The target was 50S ribosomal protein L31e from Thermoprotei.

Target sequence: MSGEIKVWRSKIAPTTRGAIFRAKRWFYATFFSKAPEDKREASKRNWTQLARKLVEETNKEGVSDKGGRVIIYYKDEDGVFTPIRAEVEVYVLEPIKTITVPFTEGSETSENISEVEAEIEEE

Starting nanobody, numbered sequentially: QVQLQESGGGLVQPGGSLRLSCAASGDVFTIDDVGWYRQSPGKQRELVATILGDGETKHVYSVKGRFTISRENAKNAWYLQMNSLKPEDTGVYYCHAEDVFFRESWGQGTQVTVSS

Predicted structure:
Amino acid sequence: MSGEIKVWRSKIAPTTRGAIFRAKRWFYATFFSKAPEDKREASKRNWTQLARKLVEETNKEGVSDKGGRVIIYYKDEDGVFTPIRAEVEVYVLEPIKTITVPFTEGSETSENISEVEAEIEEE
Amino acid sequence: QVQLQESGGGLVQPGGSLRLSCAASGDVFTIDDVGWYRQSPGKQRELVATILGDGETKHVYSVKGRFTISRENAKNAWYLQMNSLKPEDTGVYYCHAEDVFFRESWGQGTQVTVSS
Repeated sequence: MSGEIKVWRSKIAPTTRGAIFRAKRWFYATFFSKAPEDKREASKRNWTQLARKLVEETNKEGVSDKGGRVIIYYKDEDGVFTPIRAEVEVYVLEPIKTITVPFTEGSETSENISEVEAEIEEE
Repeated sequence: QVQLQESGGGLVQPGGSLRLSCAASGDVFTIDDVGWYRQSPGKQRELVATILGDGETKHVYSVKGRFTISRENAKNAWYLQMNSLKPEDTGVYYCHAEDVFFRESWGQGTQVTVSS
């Protein structure tokens, strides 16, 4: 008969686009990487349809670069990913403050740590 | 579907640096993973570095500490900063993208030659 409805939720990601990519990685690991070929292809077809809708709807709403969480309601039908629906929670993420936690008591700030020694990756 | 265009290759002396660029056009919002591959004469194409859609980077072996992959979202561009170049780094460097649908795209390649 029909299987139990399952839910997968991402953590809140800095961007909704990033949350969709996290869902892609979960799908791959859960339904694709170790599945028999026929189940793998059926699952990929279903994933492709869901992913297209997610990308199109979040772009249409103008929220792809806003913080977000993806929630996927699905069934595991004998190893085949069978989505029912997805929800996208959208957030405005704002920094509040930076808290400095010294490891060494007392003169921690006397360390000669320059910003040029920090490796900073540009987004 | 996306199109990728590499640039920034050339001749450089050992110990020198180059910055490769990969610009994407088309349906760029679907791009998830971007990687740089290289192909030396007579060898198979091999992965050099990758950056995931959420910003995580991985450097897969002998270039760790010398090469850095990065992206610039405003320009839909990815970069490979190559420092401390060695003759063994000579080859054609390709930009590769995988989209959210698991479709792959490749650039045409850019030649890097490290020689006296």

All structures and binding outcomes below were computed, and none was measured.

## Mutant 1

F29→H in CDR1 and F101→H in CDR3 were together predicted to impair binding severely. In the starting design, F29 only grazed the target, whereas F101 lay against target helix residues T48, A51 and R52. The mutant could not be placed reliably. Histidine's smaller, more polar ring may have suited that surface poorly, but the edits were not separated.

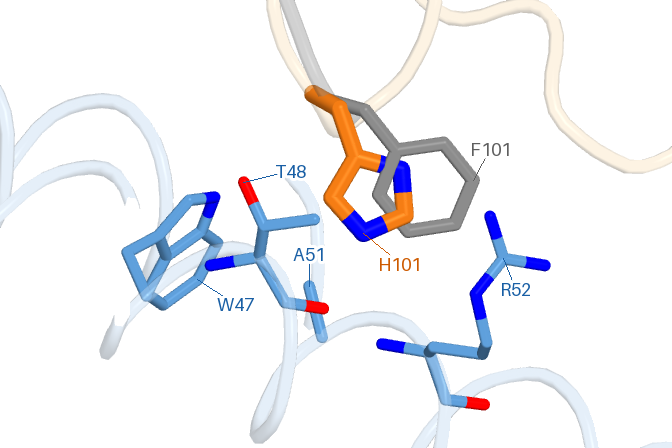
F101→H overlaid on the earlier pose near target W47, T48, A51 and R52, with the old side chain gray, the new one orange and target residues blue. Here and below, any dashes link polar atoms that lie close in one sampled model; the text follows the consensus of the predictions, so the two can differ.

## Mutant 2

T57→R in CDR2 was predicted to be deleterious. Neither threonine nor arginine touched the target consistently, so the contacts did not explain the loss. The starting sequence remained the working design.

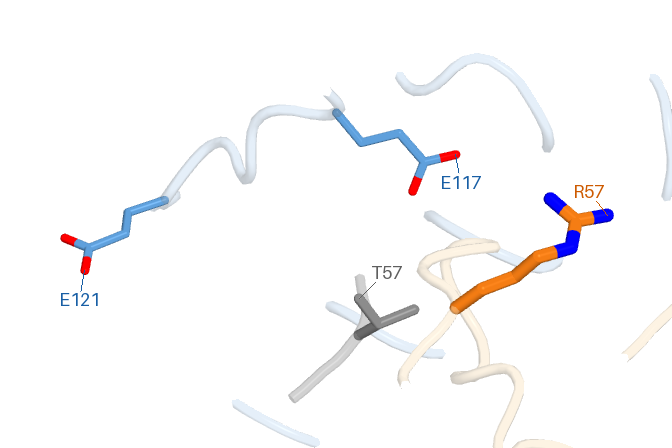
T57→R with target E117 and E121.

## Mutant 3

D32→Q in CDR1 was predicted to improve binding greatly. The aspartate had rested on target F21 and formed a salt bridge with K24. Glutamine gave up that bridge but kept the F21 contact and hydrogen-bonded to its backbone. As the nanobody repositioned, its N73 bonded to target D65 and its V100 met target V55. A neutral polar group may have been easier than a charge to bury beside F21. This became the working design.

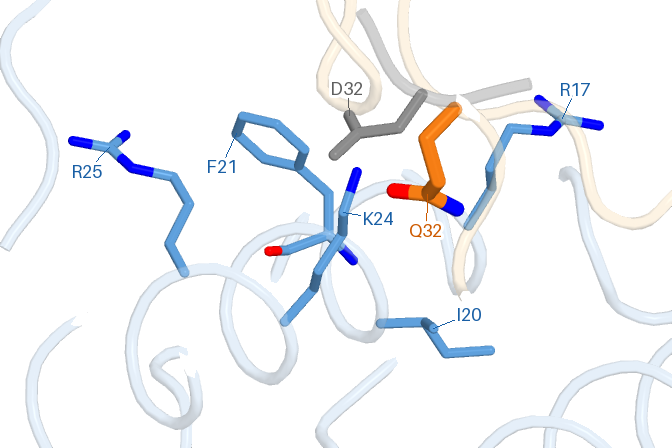
D32→Q among target R17, I20, F21, K24 and R25.

## Mutant 4

The combination of T30→I, Q32→S, G53→D and F101→Y was predicted to be beneficial. S32 stayed against target F21, hydrogen-bonded to K24 and made a backbone hydrogen bond with R25. In CDR2, where glycine had hardly reached the target, D53 met F21 and paired with R25. Y101 kept the phenylalanine's contacts, and position 30 stayed peripheral.

In the adjusted pose, binder D33 gained salt bridges to target K24 and R25, while binder L52 and D54 left F21. Better charge pairing with this basic helix plausibly helped, although no edit could be credited alone. All four were carried forward.

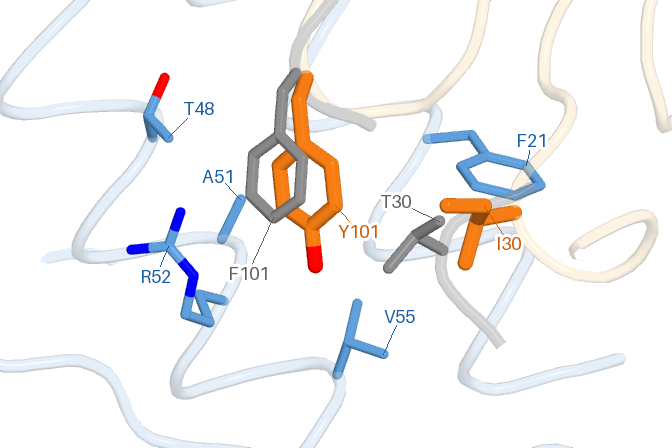
F101→Y and T30→I with target F21, T48, A51, R52 and V55.

## Mutant 5

A large loss of binding was predicted for F29→I, I31→Y, D33→P and F102→I. I29 lost the backbone hydrogen bond that F29 had made with target R17, and P33 touched F21 but could not replace the salt bridges to K24 and R25. I102 retained target K24, F27 and W47 but exchanged Y28 for K44. The binder moved, and S32 lost its hydrogen bonds. New contacts, including those of Y31 with target T15, R17 and D65, apparently did not compensate.

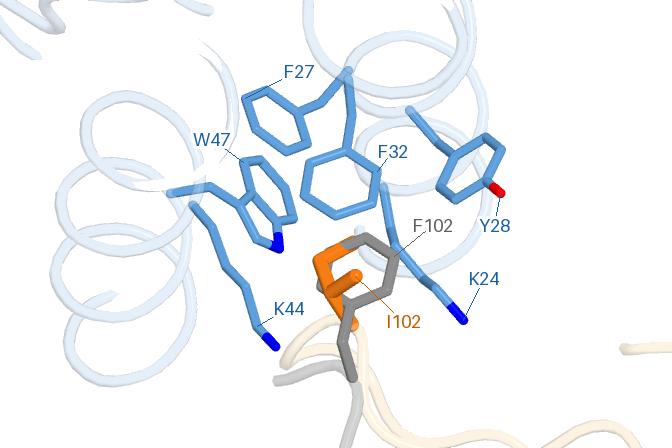
F102→I beside target K24, F27, Y28 and W47.

## Mutant 6

S32→L with D99→N was predicted to be strongly deleterious. No dependable complex emerged. In the working design, both S32 and CDR3 residue D99 hydrogen-bonded to target K24, the latter through the backbone. Leucine added bulk and removed a hydroxyl, while asparagine removed a negative charge near the lysine. Either could have been responsible.

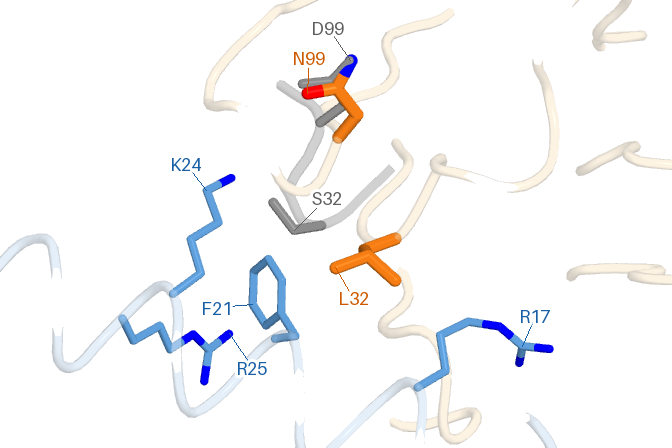
S32→L and D99→N near target R17, F21, K24 and R25.

## Mutant 7

On its own, Y101→H was predicted to impair binding sharply. The tyrosine had covered target T48, A51 and R52, and with histidine the binding mode became uncertain. Since phenylalanine had also occupied this site, a six-membered aromatic ring seemed to matter, probably by covering the alanine and the nonpolar parts of its neighbours. The same substitution might therefore have accounted for mutant 1.

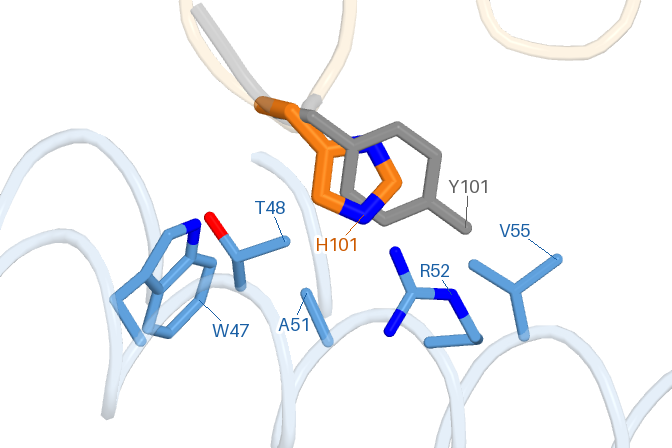
Y101→H overlaid on the earlier pose near target T48, A51 and R52.

## Mutant 8

F29→S and K58→N were jointly predicted to improve binding. Serine kept the backbone hydrogen bond to target R17 and replaced the ring's contact with a side-chain hydrogen bond. Binder E98 also settled against target K24. Position 58 in CDR2 stayed clear of the target, although removing its positive charge might have helped near a basic surface. The contributions could not be separated, and both edits entered the working design.

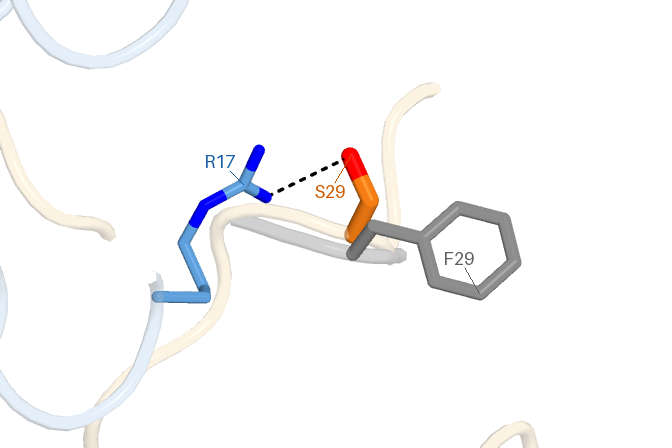
F29→S beside target R17.

## Mutant 9

Pairing S32→L with F102→Q was predicted to be highly deleterious. F102 had nestled among target K24, F27, Y28 and W47, a largely aromatic patch that polar glutamine would be expected to fill poorly. Leucine again removed the hydroxyl at position 32. The mutant had no trustworthy pose, and neither edit could be singled out.

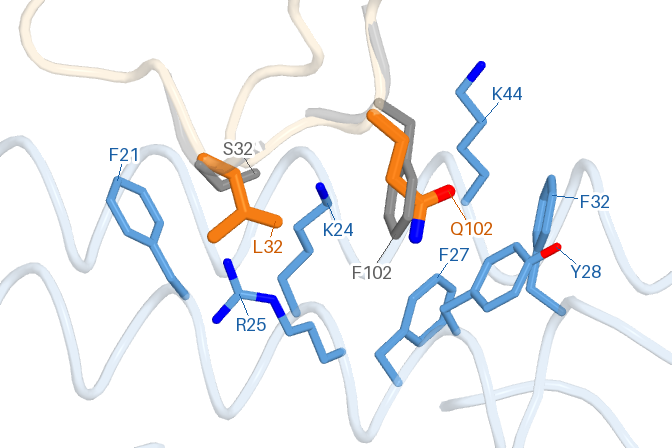
F102→Q and S32→L overlaid on the earlier pose near target F21, K24, R25, F27 and Y28.

## Mutant 10

Binding was predicted to be greatly impaired by S29→W, S32→L, D53→V and F102→E. The edits removed side chains that had bonded to target R17, K24 and R25, respectively, and put a charge where F102 had met the aromatic patch. With no reliable placement to examine, the causes remained unresolved.

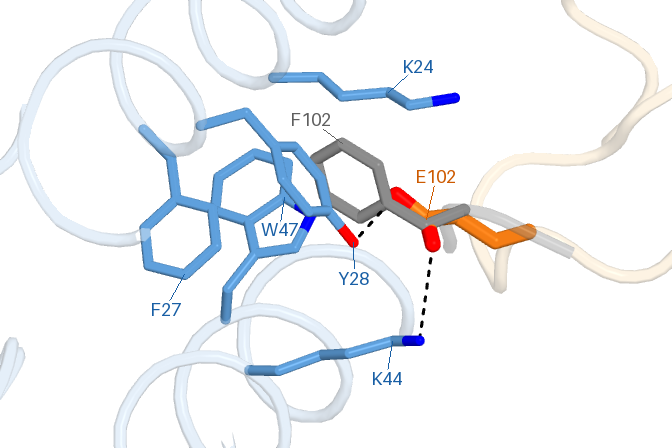
F102→E with target K24, F27, Y28, K44 and W47.

## Mutant 11

I30→Q, I31→Y, G55→E and F102→N were predicted to be strongly deleterious as a set. Binder positions 30, 31 and 55 only brushed the target before and after. N102, however, kept just Y28 of the phenylalanine's partners. The nanobody reoriented, its D53 switched from target R25 to R17, and its Y101 left T48. Loss of the aromatic anchor was a plausible but unisolated cause.

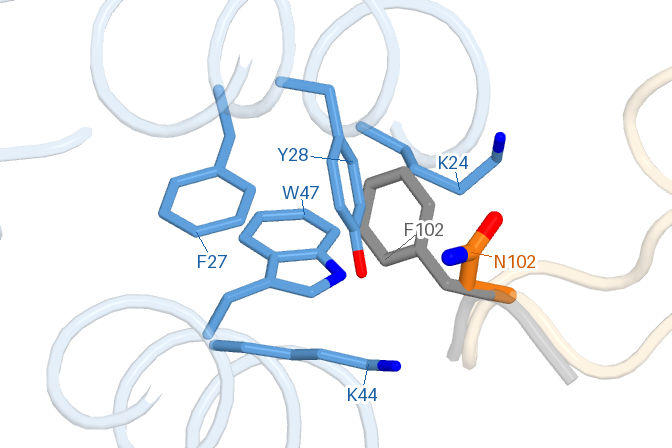
F102→N with target K24, F27, Y28 and W47.

## Mutant 12

S29→D was predicted to be neutral. Aspartate preserved the backbone hydrogen bond to target R17 but lost serine's side-chain bond, and it formed no salt bridge in return. This suggested that the serine hydroxyl was not essential. The working design kept S29.

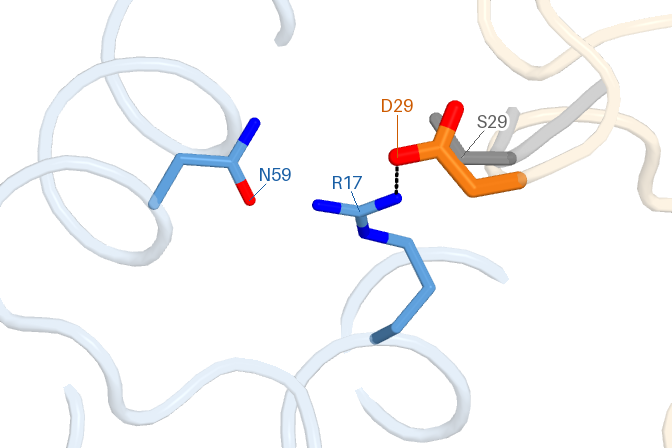
S29→D near target R17 and N59.

## Mutant 13

The single edit D99→Y was predicted to impair binding severely. D99 had engaged target K24 through a backbone hydrogen bond, which tyrosine could in principle retain, yet the mutant could not be positioned with confidence. The contacts alone did not explain this. The aspartate may have supported the shape of CDR3 or supplied useful negative charge.

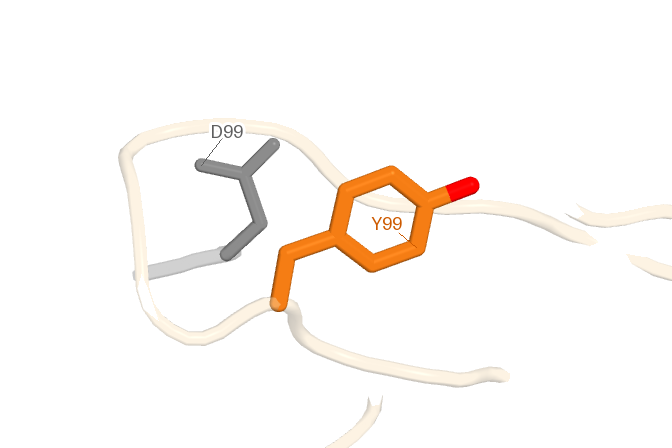
D99→Y, with no target residue near enough to be drawn.

## Mutant 14

I30→A with Y101→T was predicted to be very deleterious. Position 30 was marginal with either side chain, but T101 reached only target T48, leaving A51 and R52 uncovered. Binder S32, D33 and L52 also lost their interactions with target R25. The result agreed with a need for a large ring at 101, although I30→A may have contributed.

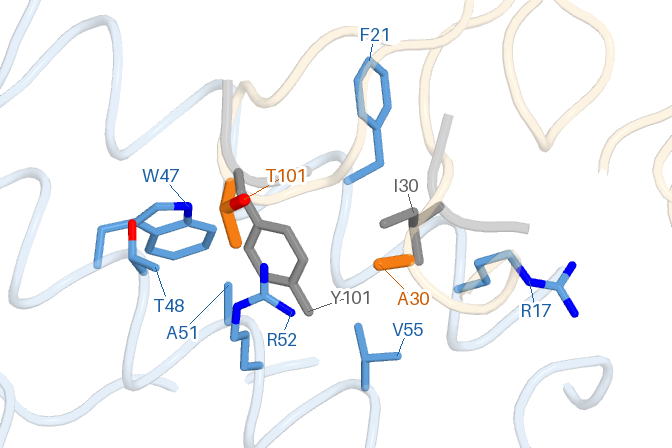
Y101→T and I30→A with target F21, T48, A51, R52 and V55.

## Mutant 15

For D53→R, the prediction was a large impairment of binding. Arginine kept the contact with target F21 but exchanged the R25 salt bridge for one with the terminal residue E123. In the altered pose, binder D54 paired with R25, while S32 and D33 lost their bonds to it. A positive charge beside R25 probably disturbed the surrounding network more than the new pairings could repay.

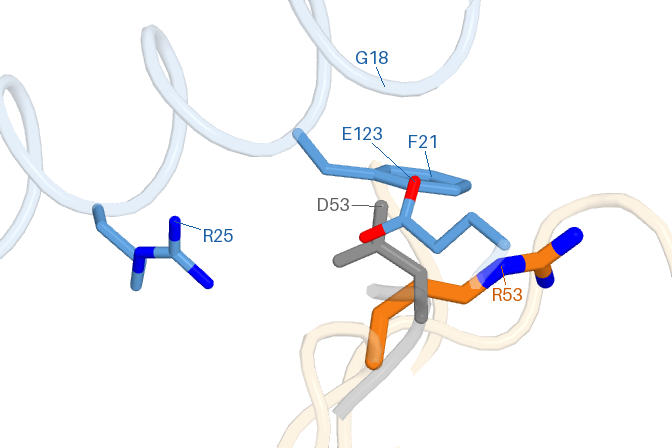
D53→R with target G18, F21, R25 and E123.

## Mutant 16

Together, S29→P, I30→N, D33→N and D53→N were predicted to be strongly deleterious. P29 retained the backbone bond to target R17, and N30 remained peripheral. N33 lost the salt bridges to K24 and R25, and N53 kept F21 but lost its bridge to R25. Binder D54 again paired with R25, while S32 lost its bond there. Because asparagine nearly matches aspartate in shape, lost charge was a likely cause, though the other edits could not be excluded.

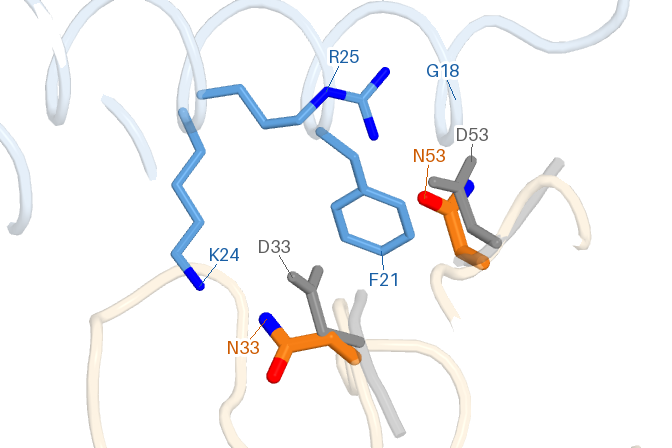
D53→N and D33→N near target G18, F21, K24 and R25.

## Final design

Mutant 8 was the best overall, carrying F29→S, T30→I, D32→S, G53→D, K58→N and F101→Y. It was predicted to bind far better than the starting nanobody, with a confidently modelled interface.

Final sequence: QVQLQESGGGLVQPGGSLRLSCAASGDVSIISDVGWYRQSPGKQRELVATILDDGETNHVYSVKGRFTISRENAKNAWYLQMNSLKPEDTGVYYCHAEDVYFRESWGQGTQVTVSS

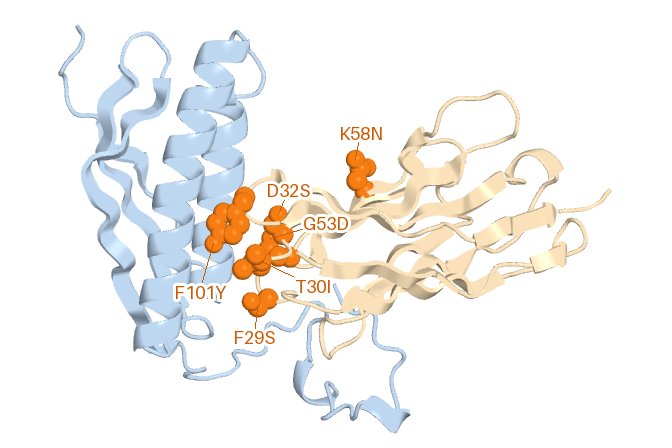
The final complex, with the target pale blue, the binder pale orange and side chains that differ from the start as orange spheres.

## What the target favored

The predictions favored acidic and small polar residues facing the target helix that bears F21, K24 and R25. Binder D33, D53 and E98 supplied the salt bridges, and L52 rested against R25. Position 32 did better with a neutral polar side chain than with the original aspartate, and serine there bonded to K24 and R25. At position 29, serine and aspartate served about equally, both preserving the backbone bond to target R17.

In CDR3, the predictions favored aspartate at 99, tyrosine or phenylalanine at 101 over target T48, A51 and R52, and phenylalanine at 102 against K24, F27, Y28 and W47. Binder V100 linked these surfaces by touching target F21 and making a backbone bond with W47.

The clearest substitutions to avoid were arginine at 53, tyrosine at 99, histidine at 101 and, less severely, arginine at 57. Leucine at 32, loss of the charge at 33 and every replacement tried for F102 also accompanied large predicted losses, but only in combination with other edits.